The target is a fibronectin type-III domain-containing protein from the flatworm Macrostomum lignano, possibly just one domain of it.

Target sequence: MADSTNRQSAPTEALAEQLRIKELIPIGKPDSILLSWIRPSHVLPDKYIITYGAHVAKERVAGEIPGNRDTFQIINLKPNTRYFICITALKGNLHFETLVEARTRGSKGLSLFVAVKSFITSTKLVY

Starting binder, a helical minibinder of 83 residues: MSREERERRVLREAERLMVETALIDVESLESYEEKLRKFREIIEKLKKFSSEDAKEYLHAAEVFYRDTKQNYEYEKEEARRRQ

Co-folded model of the target and the binder:
Amino acid sequence: MADSTNRQSAPTEALAEQLRIKELIPIGKPDSILLSWIRPSHVLPDKYIITYGAHVAKERVAGEIPGNRDTFQIINLKPNTRYFICITALKGNLHFETLVEARTRGSKGLSLFVAVKSFITSTKLVY
Amino acid sequence: MSREERERRVLREAERLMVETALIDVESLESYEEKLRKFREIIEKLKKFSSEDAKEYLHAAEVFYRDTKQNYEYEKEEARRRQ
Repeated sequence: MADSTNRQSAPTEALAEQLRIKELIPIGKPDSILLSWIRPSHVLPDKYIITYGAHVAKERVAGEIPGNRDTFQIINLKPNTRYFICITALKGNLHFETLVEARTRGSKGLSLFVAVKSFITSTKLVY
Repeated sequence: MSREERERRVLREAERLMVETALIDVESLESYEEKLRKFREIIEKLKKFSSEDAKEYLHAAEVFYRDTKQNYEYEKEEARRRQ
């Protein structure tokens, strides 16, 4: 019982923070969004879960990928549409959520837009 | 072919190559080295143009290169820890 209390102490929060990805960059195409990030610096996550939605970031699951990956492409999206995206890095009972807003391009056009708004959250909840 | 048409072709190709290169699965140090080489090639092609579109694509390619380099360094550290 004392061990459970200690798991929610500063060391537990420091471990969850180690799962932080950095510089999450969404690159929009007409029907997809490519995500690229800097992986956690001192820990290898078990996996990442990528979710997205037009209204909230967790409406749909786009995929699960190994923790050593640093990119992912969300496909079958509507053009010229704003999406909220969440990448959750997981290791054991710990996770770290990174949120970004991105927009797919229109069906024509040559410009590559990078819009990065990172809303970084950390939680100790168990899935 | 005009300079503007040549630039438009290069920008379309650079975009395609950036996406393809970013999506190369990182399974080894060699995978990272391949991605870095390809991003550098894209950067060198884009440096030949000074339009706002080319500058935007160049910035994106430079960010991909920098971030890939950081992940490469982390993978090298991780490989050392597993020994």

The site runs across strands carrying target I25, I27, L34, S36 and Q73, bordered by loops at W37–S41 and N68–D70 and by the stretch around L112. The structures and effects on binding that follow all come from prediction, and none has been measured. Each mutant is compared with the baseline, the best design so far, and mutations always refer to the binder.

## Mutant 1: L11V and E56Q

L11, in helix 1, packs against target L110, while E56, in helix 3, grazes target L112–V114. This mutant is predicted to bind far more weakly than the starting design. No reliable pose emerges, so we cannot tell whether the shorter side chain or the lost charge matters more.

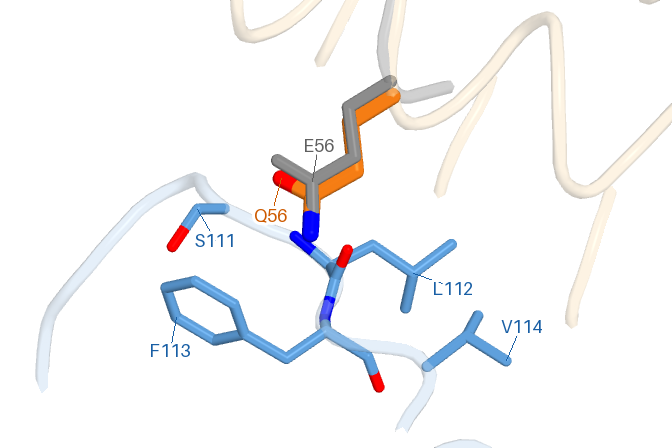
E56Q laid onto the earlier pose near target S111–V114, with the old side chain gray, the new one orange and target residues blue. Throughout, dashed lines are the polar contacts of just the one model drawn; a bond that most other predictions lack is treated as absent in the text.

## Mutant 2: V19D

V19, in helix 1, rests on target L34. Modelled binding is much weaker than the baseline's. The binder adopts a different pose, with D19 against target L110 and hydrogen-bonded to the S111 backbone. A carboxylate is probably too costly to bury against a leucine.

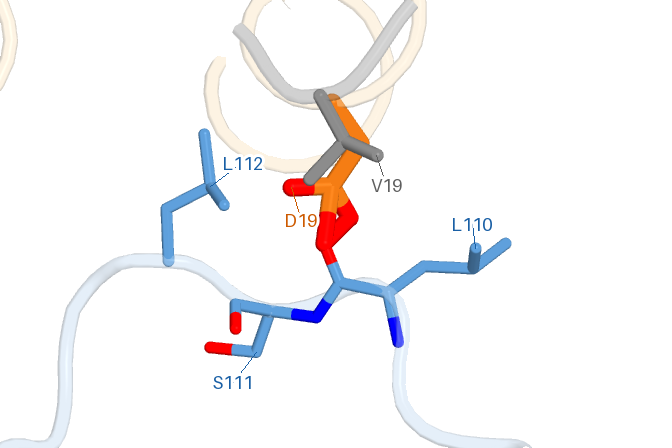
V19D near target L110–L112, with the old binder laid onto the new pose.

## Mutant 3: R8F and D25Q

R8, in helix 1, lies against target L110, and D25, in the following loop, forms a salt bridge with target R69. The prediction is a gain in affinity, and this becomes the baseline. F8 still contacts L110, Q25 hydrogen-bonds to R69, and binder E56 now packs on target F113. Phenylalanine may suit the leucine better, but either mutation could be responsible.

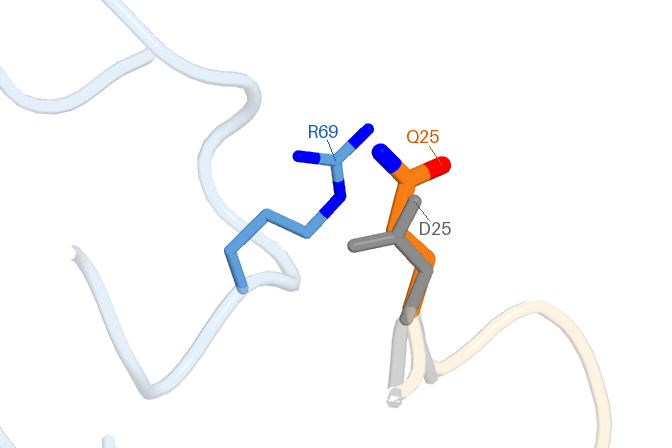
D25Q beside target R69.

## Mutant 4: Y57I

Y57, in helix 3, packs on target L110 and L112 and hydrogen-bonds to the L110 backbone. The computed effect on binding is strongly unfavorable. The pose changes, and I57 finds no lasting contact. Isoleucine presumably lacks the reach and polar tip that let tyrosine hold this stretch.

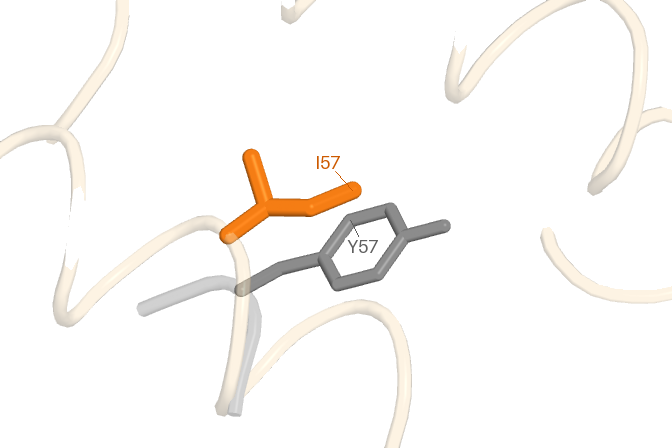
Y57I, with the old binder laid onto the new pose and no target residue close enough to draw.

## Mutant 5: K35M and Y57F

K35, in helix 2, forms a salt bridge with target D70, and Y57 holds target L110 and L112. The predicted result is far worse, with no trustworthy pose. Each mutation removes a polar group that bonded to the target, the lysine's amine or the tyrosine's hydroxyl, and either loss might suffice.

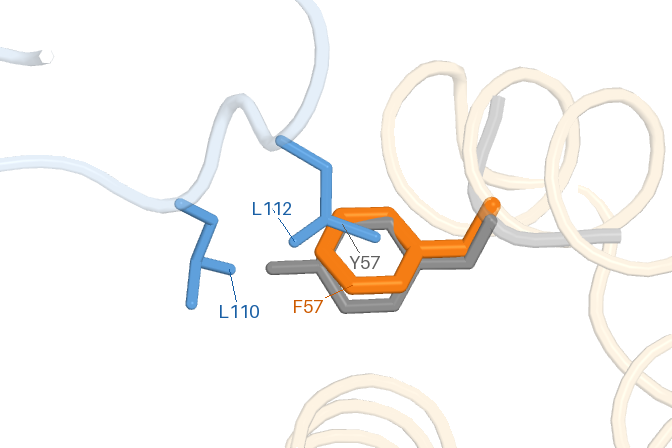
Y57F laid onto the earlier pose beside target L110 and L112.

## Mutant 6: D67H and N71K

In helix 3, D67 touches target I38, while N71 hydrogen-bonds to target D70 and the backbone of W37 and R39. The expected consequence is greatly weakened binding. H67 reaches target E23 and S36, and K71 forms a salt bridge with D70, but the R39 backbone bond disappears, as does binder Y32's bond to R39. The new contacts may not repay disturbing a well-placed amide, though the two mutations cannot be separated.

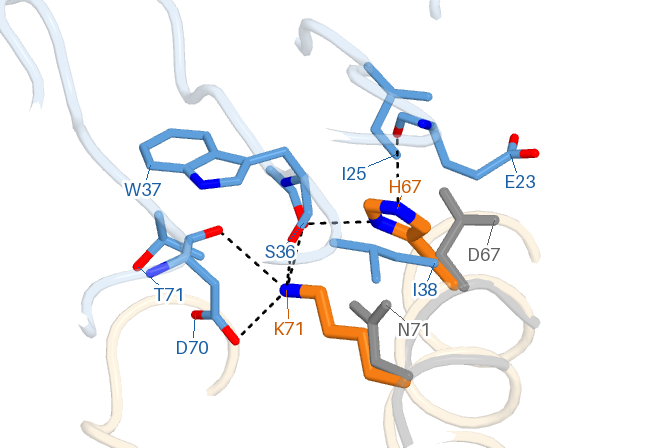
D67H and N71K near target E23, S36–I38 and D70, with the old binder laid onto the new pose.

## Mutant 7: Y32S and Y74R

Y32, in helix 2, hydrogen-bonds to target R39, and Y74, in helix 3, lies across target I38, R39 and S41. Binding is predicted to be much weaker than for the baseline. S32 makes no consistent contact. R74 bonds to the backbone of R39 and P40 but brings its positive charge close to R39, so both mutations plausibly hurt around this arginine.

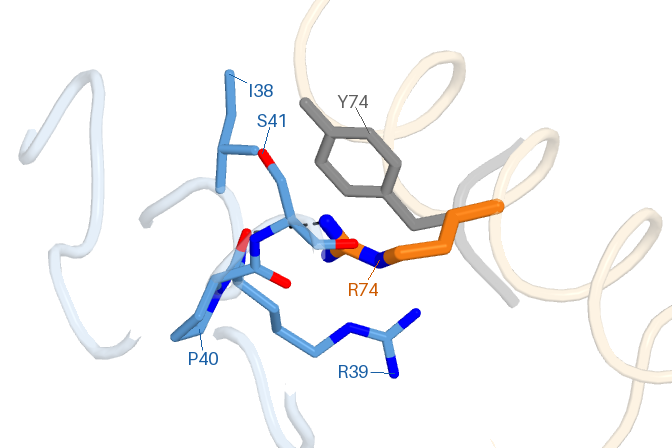
Y74R against target I38–S41.

## Mutant 8: E56M

In this baseline, E56 hydrogen-bonds to target S111 and the backbone of L112 and F113, and packs on F113. Predicted binding strength falls far below the baseline's. M56 only packs on L112, which loses its contacts with binder E15 and M18. Methionine cannot replace those hydrogen bonds, which probably matter in this arrangement.

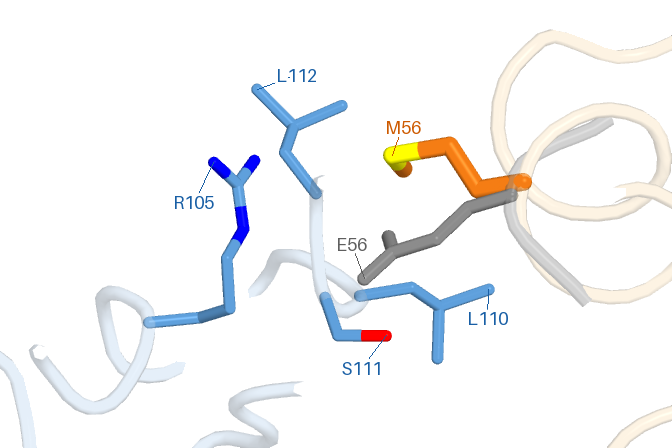
E56M near target R105 and L110–L112, with the old binder laid onto the new pose.

## Mutant 9: A22T and V26A

A22, in helix 1, sits on target L34 and makes a backbone hydrogen bond to T71; the binder's loop residue V26 just brushes target N68. Essentially no change in affinity is predicted, and the baseline stays. T22 keeps L34 but not the T71 bond, A26 remains marginal, and binder Y32 gains a bond to target D70. Small gains and losses may cancel.

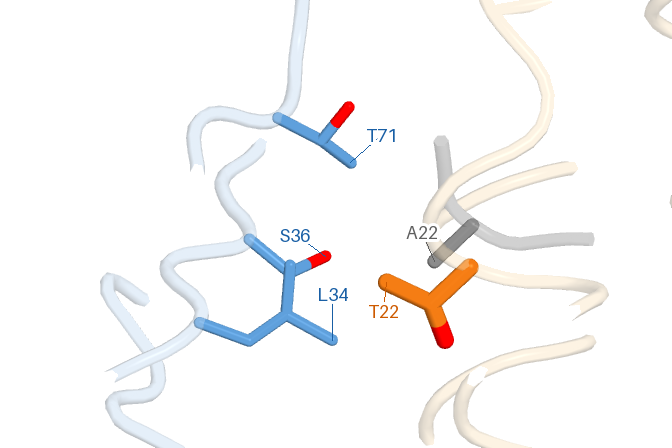
A22T beside target L34, S36 and T71.

## Mutant 10: Y32E and E56Y

Y32 bonds to target R39, and E56 to target S111–F113. The modelled effect on binding is heavily unfavorable, and no dependable pose is found. Glutamate might in principle pair with R39, but any such benefit is outweighed, perhaps by a bulky ring displacing E56's hydrogen bonds.

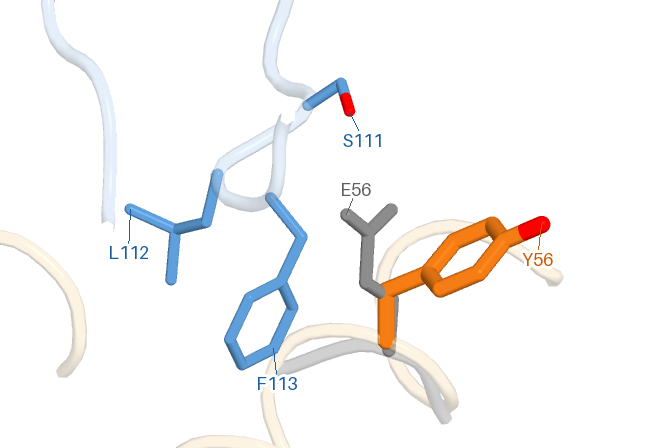
E56Y laid onto the earlier pose near target S111–F113.

## Mutant 11: Y74R

Y74, covering target I38, R39 and S41, now changes alone. The prediction is much worse. R74 bonds to the R39 backbone and touches S41, but no longer packs on I38 or R39. So this mutation is damaging even without Y32S, probably because a flat ring covers the loop better than a flexible, charged chain.

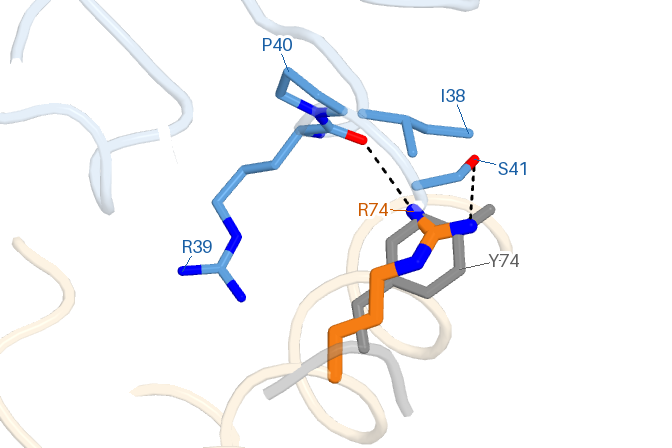
Y74R beside target I38, R39, P40 and S41.

## Mutant 12: A60V

A60, in helix 3, contacts target F113. Binding is expected to be preserved, and the mutation is not kept. V60 makes the same contact, while binder F64 loses target L34. There seems to be room for a little more bulk, but no reward for it.

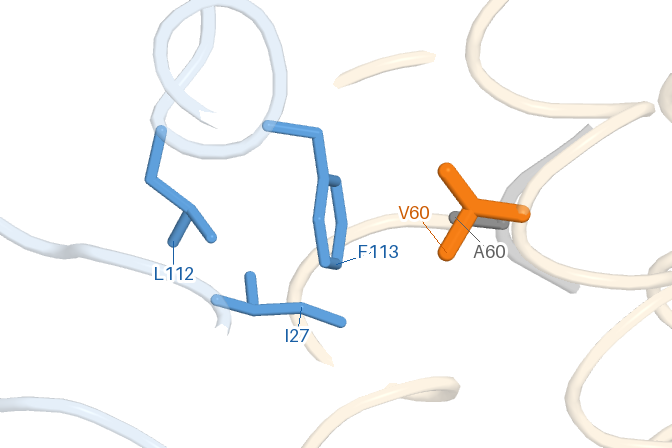
A60V near target I27, L112 and F113.

## Mutant 13: K35P and E56D

K35 pairs with target D70, and E56 bonds to target S111–F113. The mutant is predicted to bind far more weakly than the baseline and has no credible pose. Proline removes the salt bridge and may distort helix 2, while aspartate keeps the charge but shortens its reach.

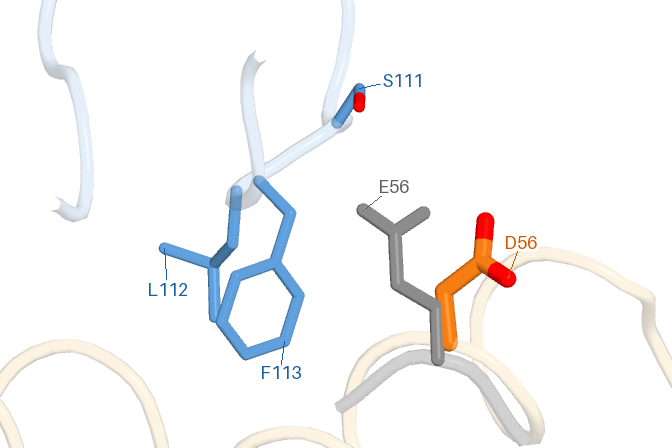
E56D laid onto the earlier pose near target S111–F113.

## Mutant 14: K35V and E56D

The same contacts, with target D70 and S111–F113, are at stake. Computed binding is much weaker than the baseline's, again without a reliable pose. A proline kink therefore cannot be the whole explanation; the lost salt bridge, the shorter acid or both could be at fault.

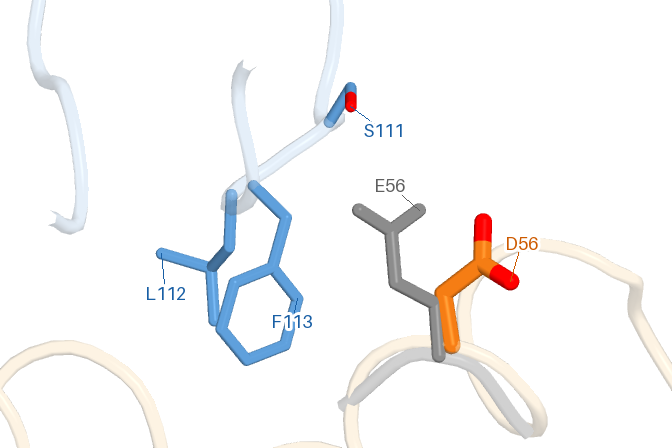
E56D laid onto the earlier pose beside target S111, L112 and F113.

## Mutant 15: V19I and A22K

V19 and A22 both rest on target L34, and the backbone of A22 bonds to target T71. A large loss of affinity is predicted, and the binder's placement is uncertain. A long, charged lysine may not fit where helix 1 meets the strands, although the larger isoleucine could contribute.

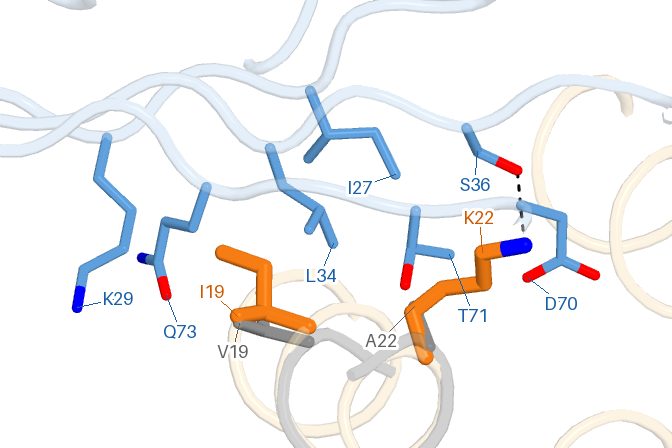
V19I and A22K near target I27, K29, L34, S36, T71 and Q73.

## Mutant 16: L23F

L23, in helix 1, packs on target L34 and Q73. The predicted effect on binding is very unfavorable. F23 keeps both and adds target F72, while binder Y57 stops packing on target L110. The ring may nudge the binder out of place, but the local contacts do not explain so large a loss.

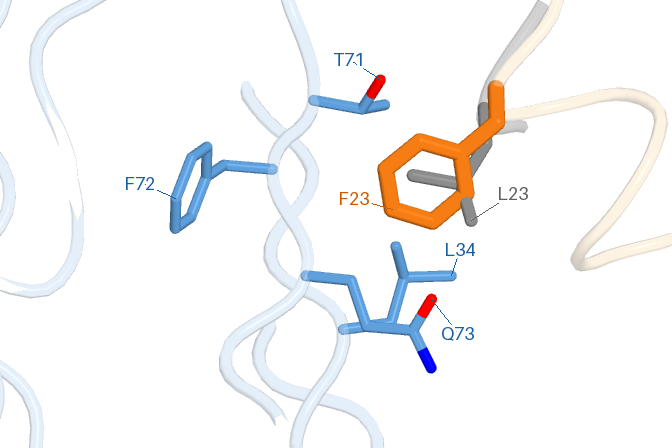
L23F against target L34 and T71–Q73.

## Mutant 17: F64L

F64, in helix 3, sits on target I27, L34 and S36. The prediction is better, and this becomes the baseline. L64 packs only on I27. Elsewhere, binder E15 and M18 leave target L112, while binder E15, R66 and D67 gain packing on target K29, E23 and W37, respectively. The smaller side chain may let the binder settle better onto the strands.

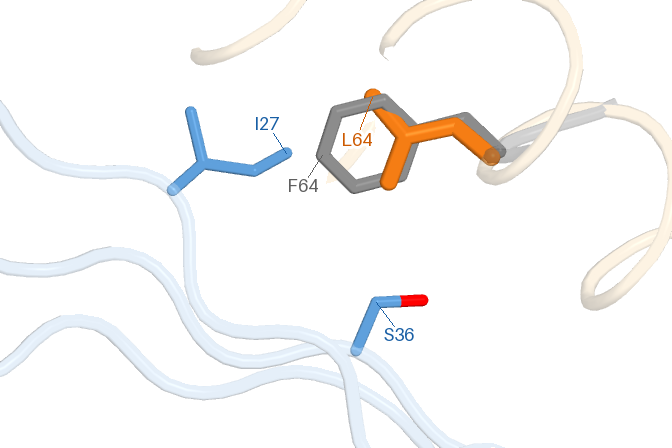
F64L near target I27 and S36, with the old binder laid onto the new pose.

## Mutant 18: E56M and D67N

In this baseline E56 has no persistent target contact, and D67 hydrogen-bonds to target S36 and packs on W37 and I38. The computed consequence is stronger binding, and both mutations are carried forward. M56 merely grazes target V114, while N67 keeps the aspartate's contacts and adds a hydrogen bond to the target E23 backbone.

An amide can donate that bond and carries no charge to repel E23, so D67N is a plausible contributor, though it is not tested alone. E56M, so costly in mutant 8, is probably tolerable now because the glutamate's bonds are already gone.

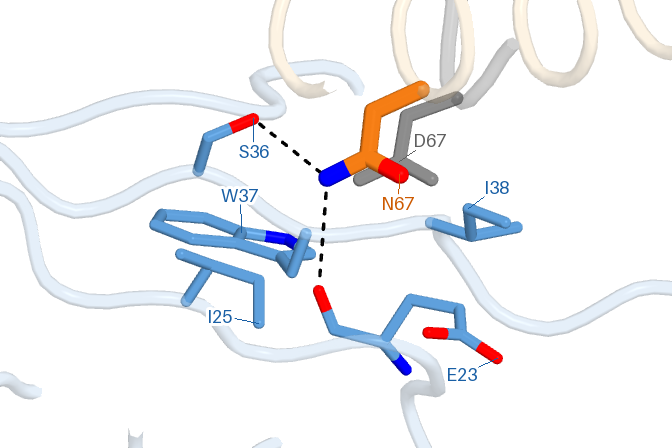
D67N among target E23, I25 and S36–I38.

## Mutant 19: V26E

V26 now makes a backbone hydrogen bond to target N68. This mutant is predicted to bind more weakly than the baseline and is not kept. E26 lies near target D70, and binder K35 loses its salt bridge to that residue. Repulsion between the acids is the likely cause.

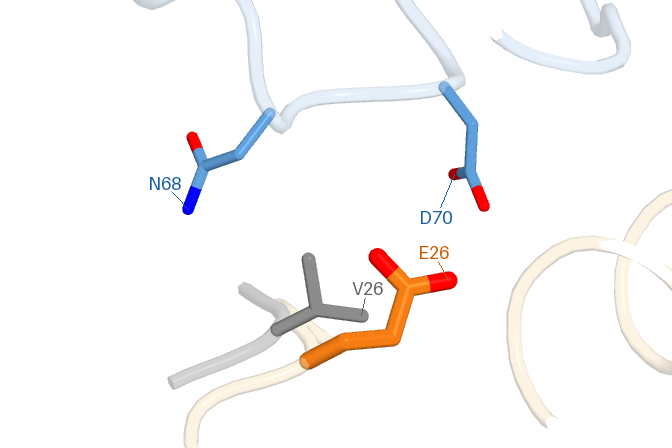
V26E near target N68 and D70.

## What the target wants

The best design is mutant 18, which carries R8F, D25Q, E56M, F64L and D67N. Its interface is modelled with confidence, and its predicted binding is far stronger than at the start.

Final sequence: MSREEREFRVLREAERLMVETALIQVESLESYEEKLRKFREIIEKLKKFSSEDAKMYLHAAEVLYRNTKQNYEYEKEEARRRQ

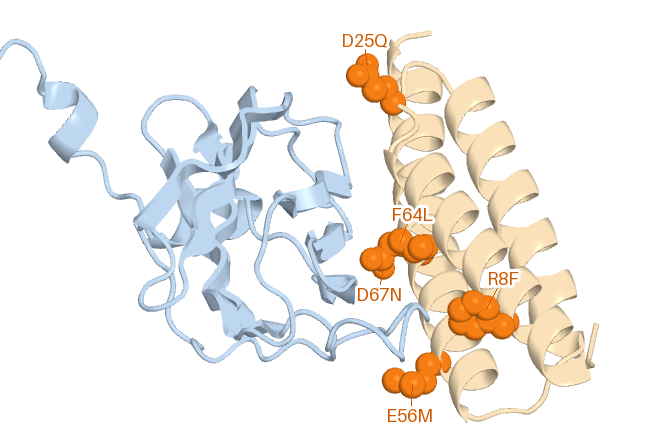
The final complex, with the target pale blue, the binder pale orange and side chains that differ from the start as orange spheres.

Over target I25, I27 and L34, the predictions favor small to medium aliphatic side chains: binder A22, L23, A60, V63 and L64. Leucine does better than phenylalanine at both 23 and 64.

Along target S36–S41 they favor amides at binder 67 and 71, which bond to exposed backbone, and tyrosine at 74 to cover the loop. Tyrosine also suits binder 57, against target L112. Complementary charges surround these contacts: binder K35 meets target D70, binder R66 meets target E23, and binder E75 and E78 meet target R39. Of these, only K35 is mutated, and never alone.

The predictions argue against acids at binder 19 or 26, arginine at 74 and isoleucine at 57. Position 56 seems to need glutamate only while it bonds to target S111–F113, so a side chain is best judged in the pose it currently occupies.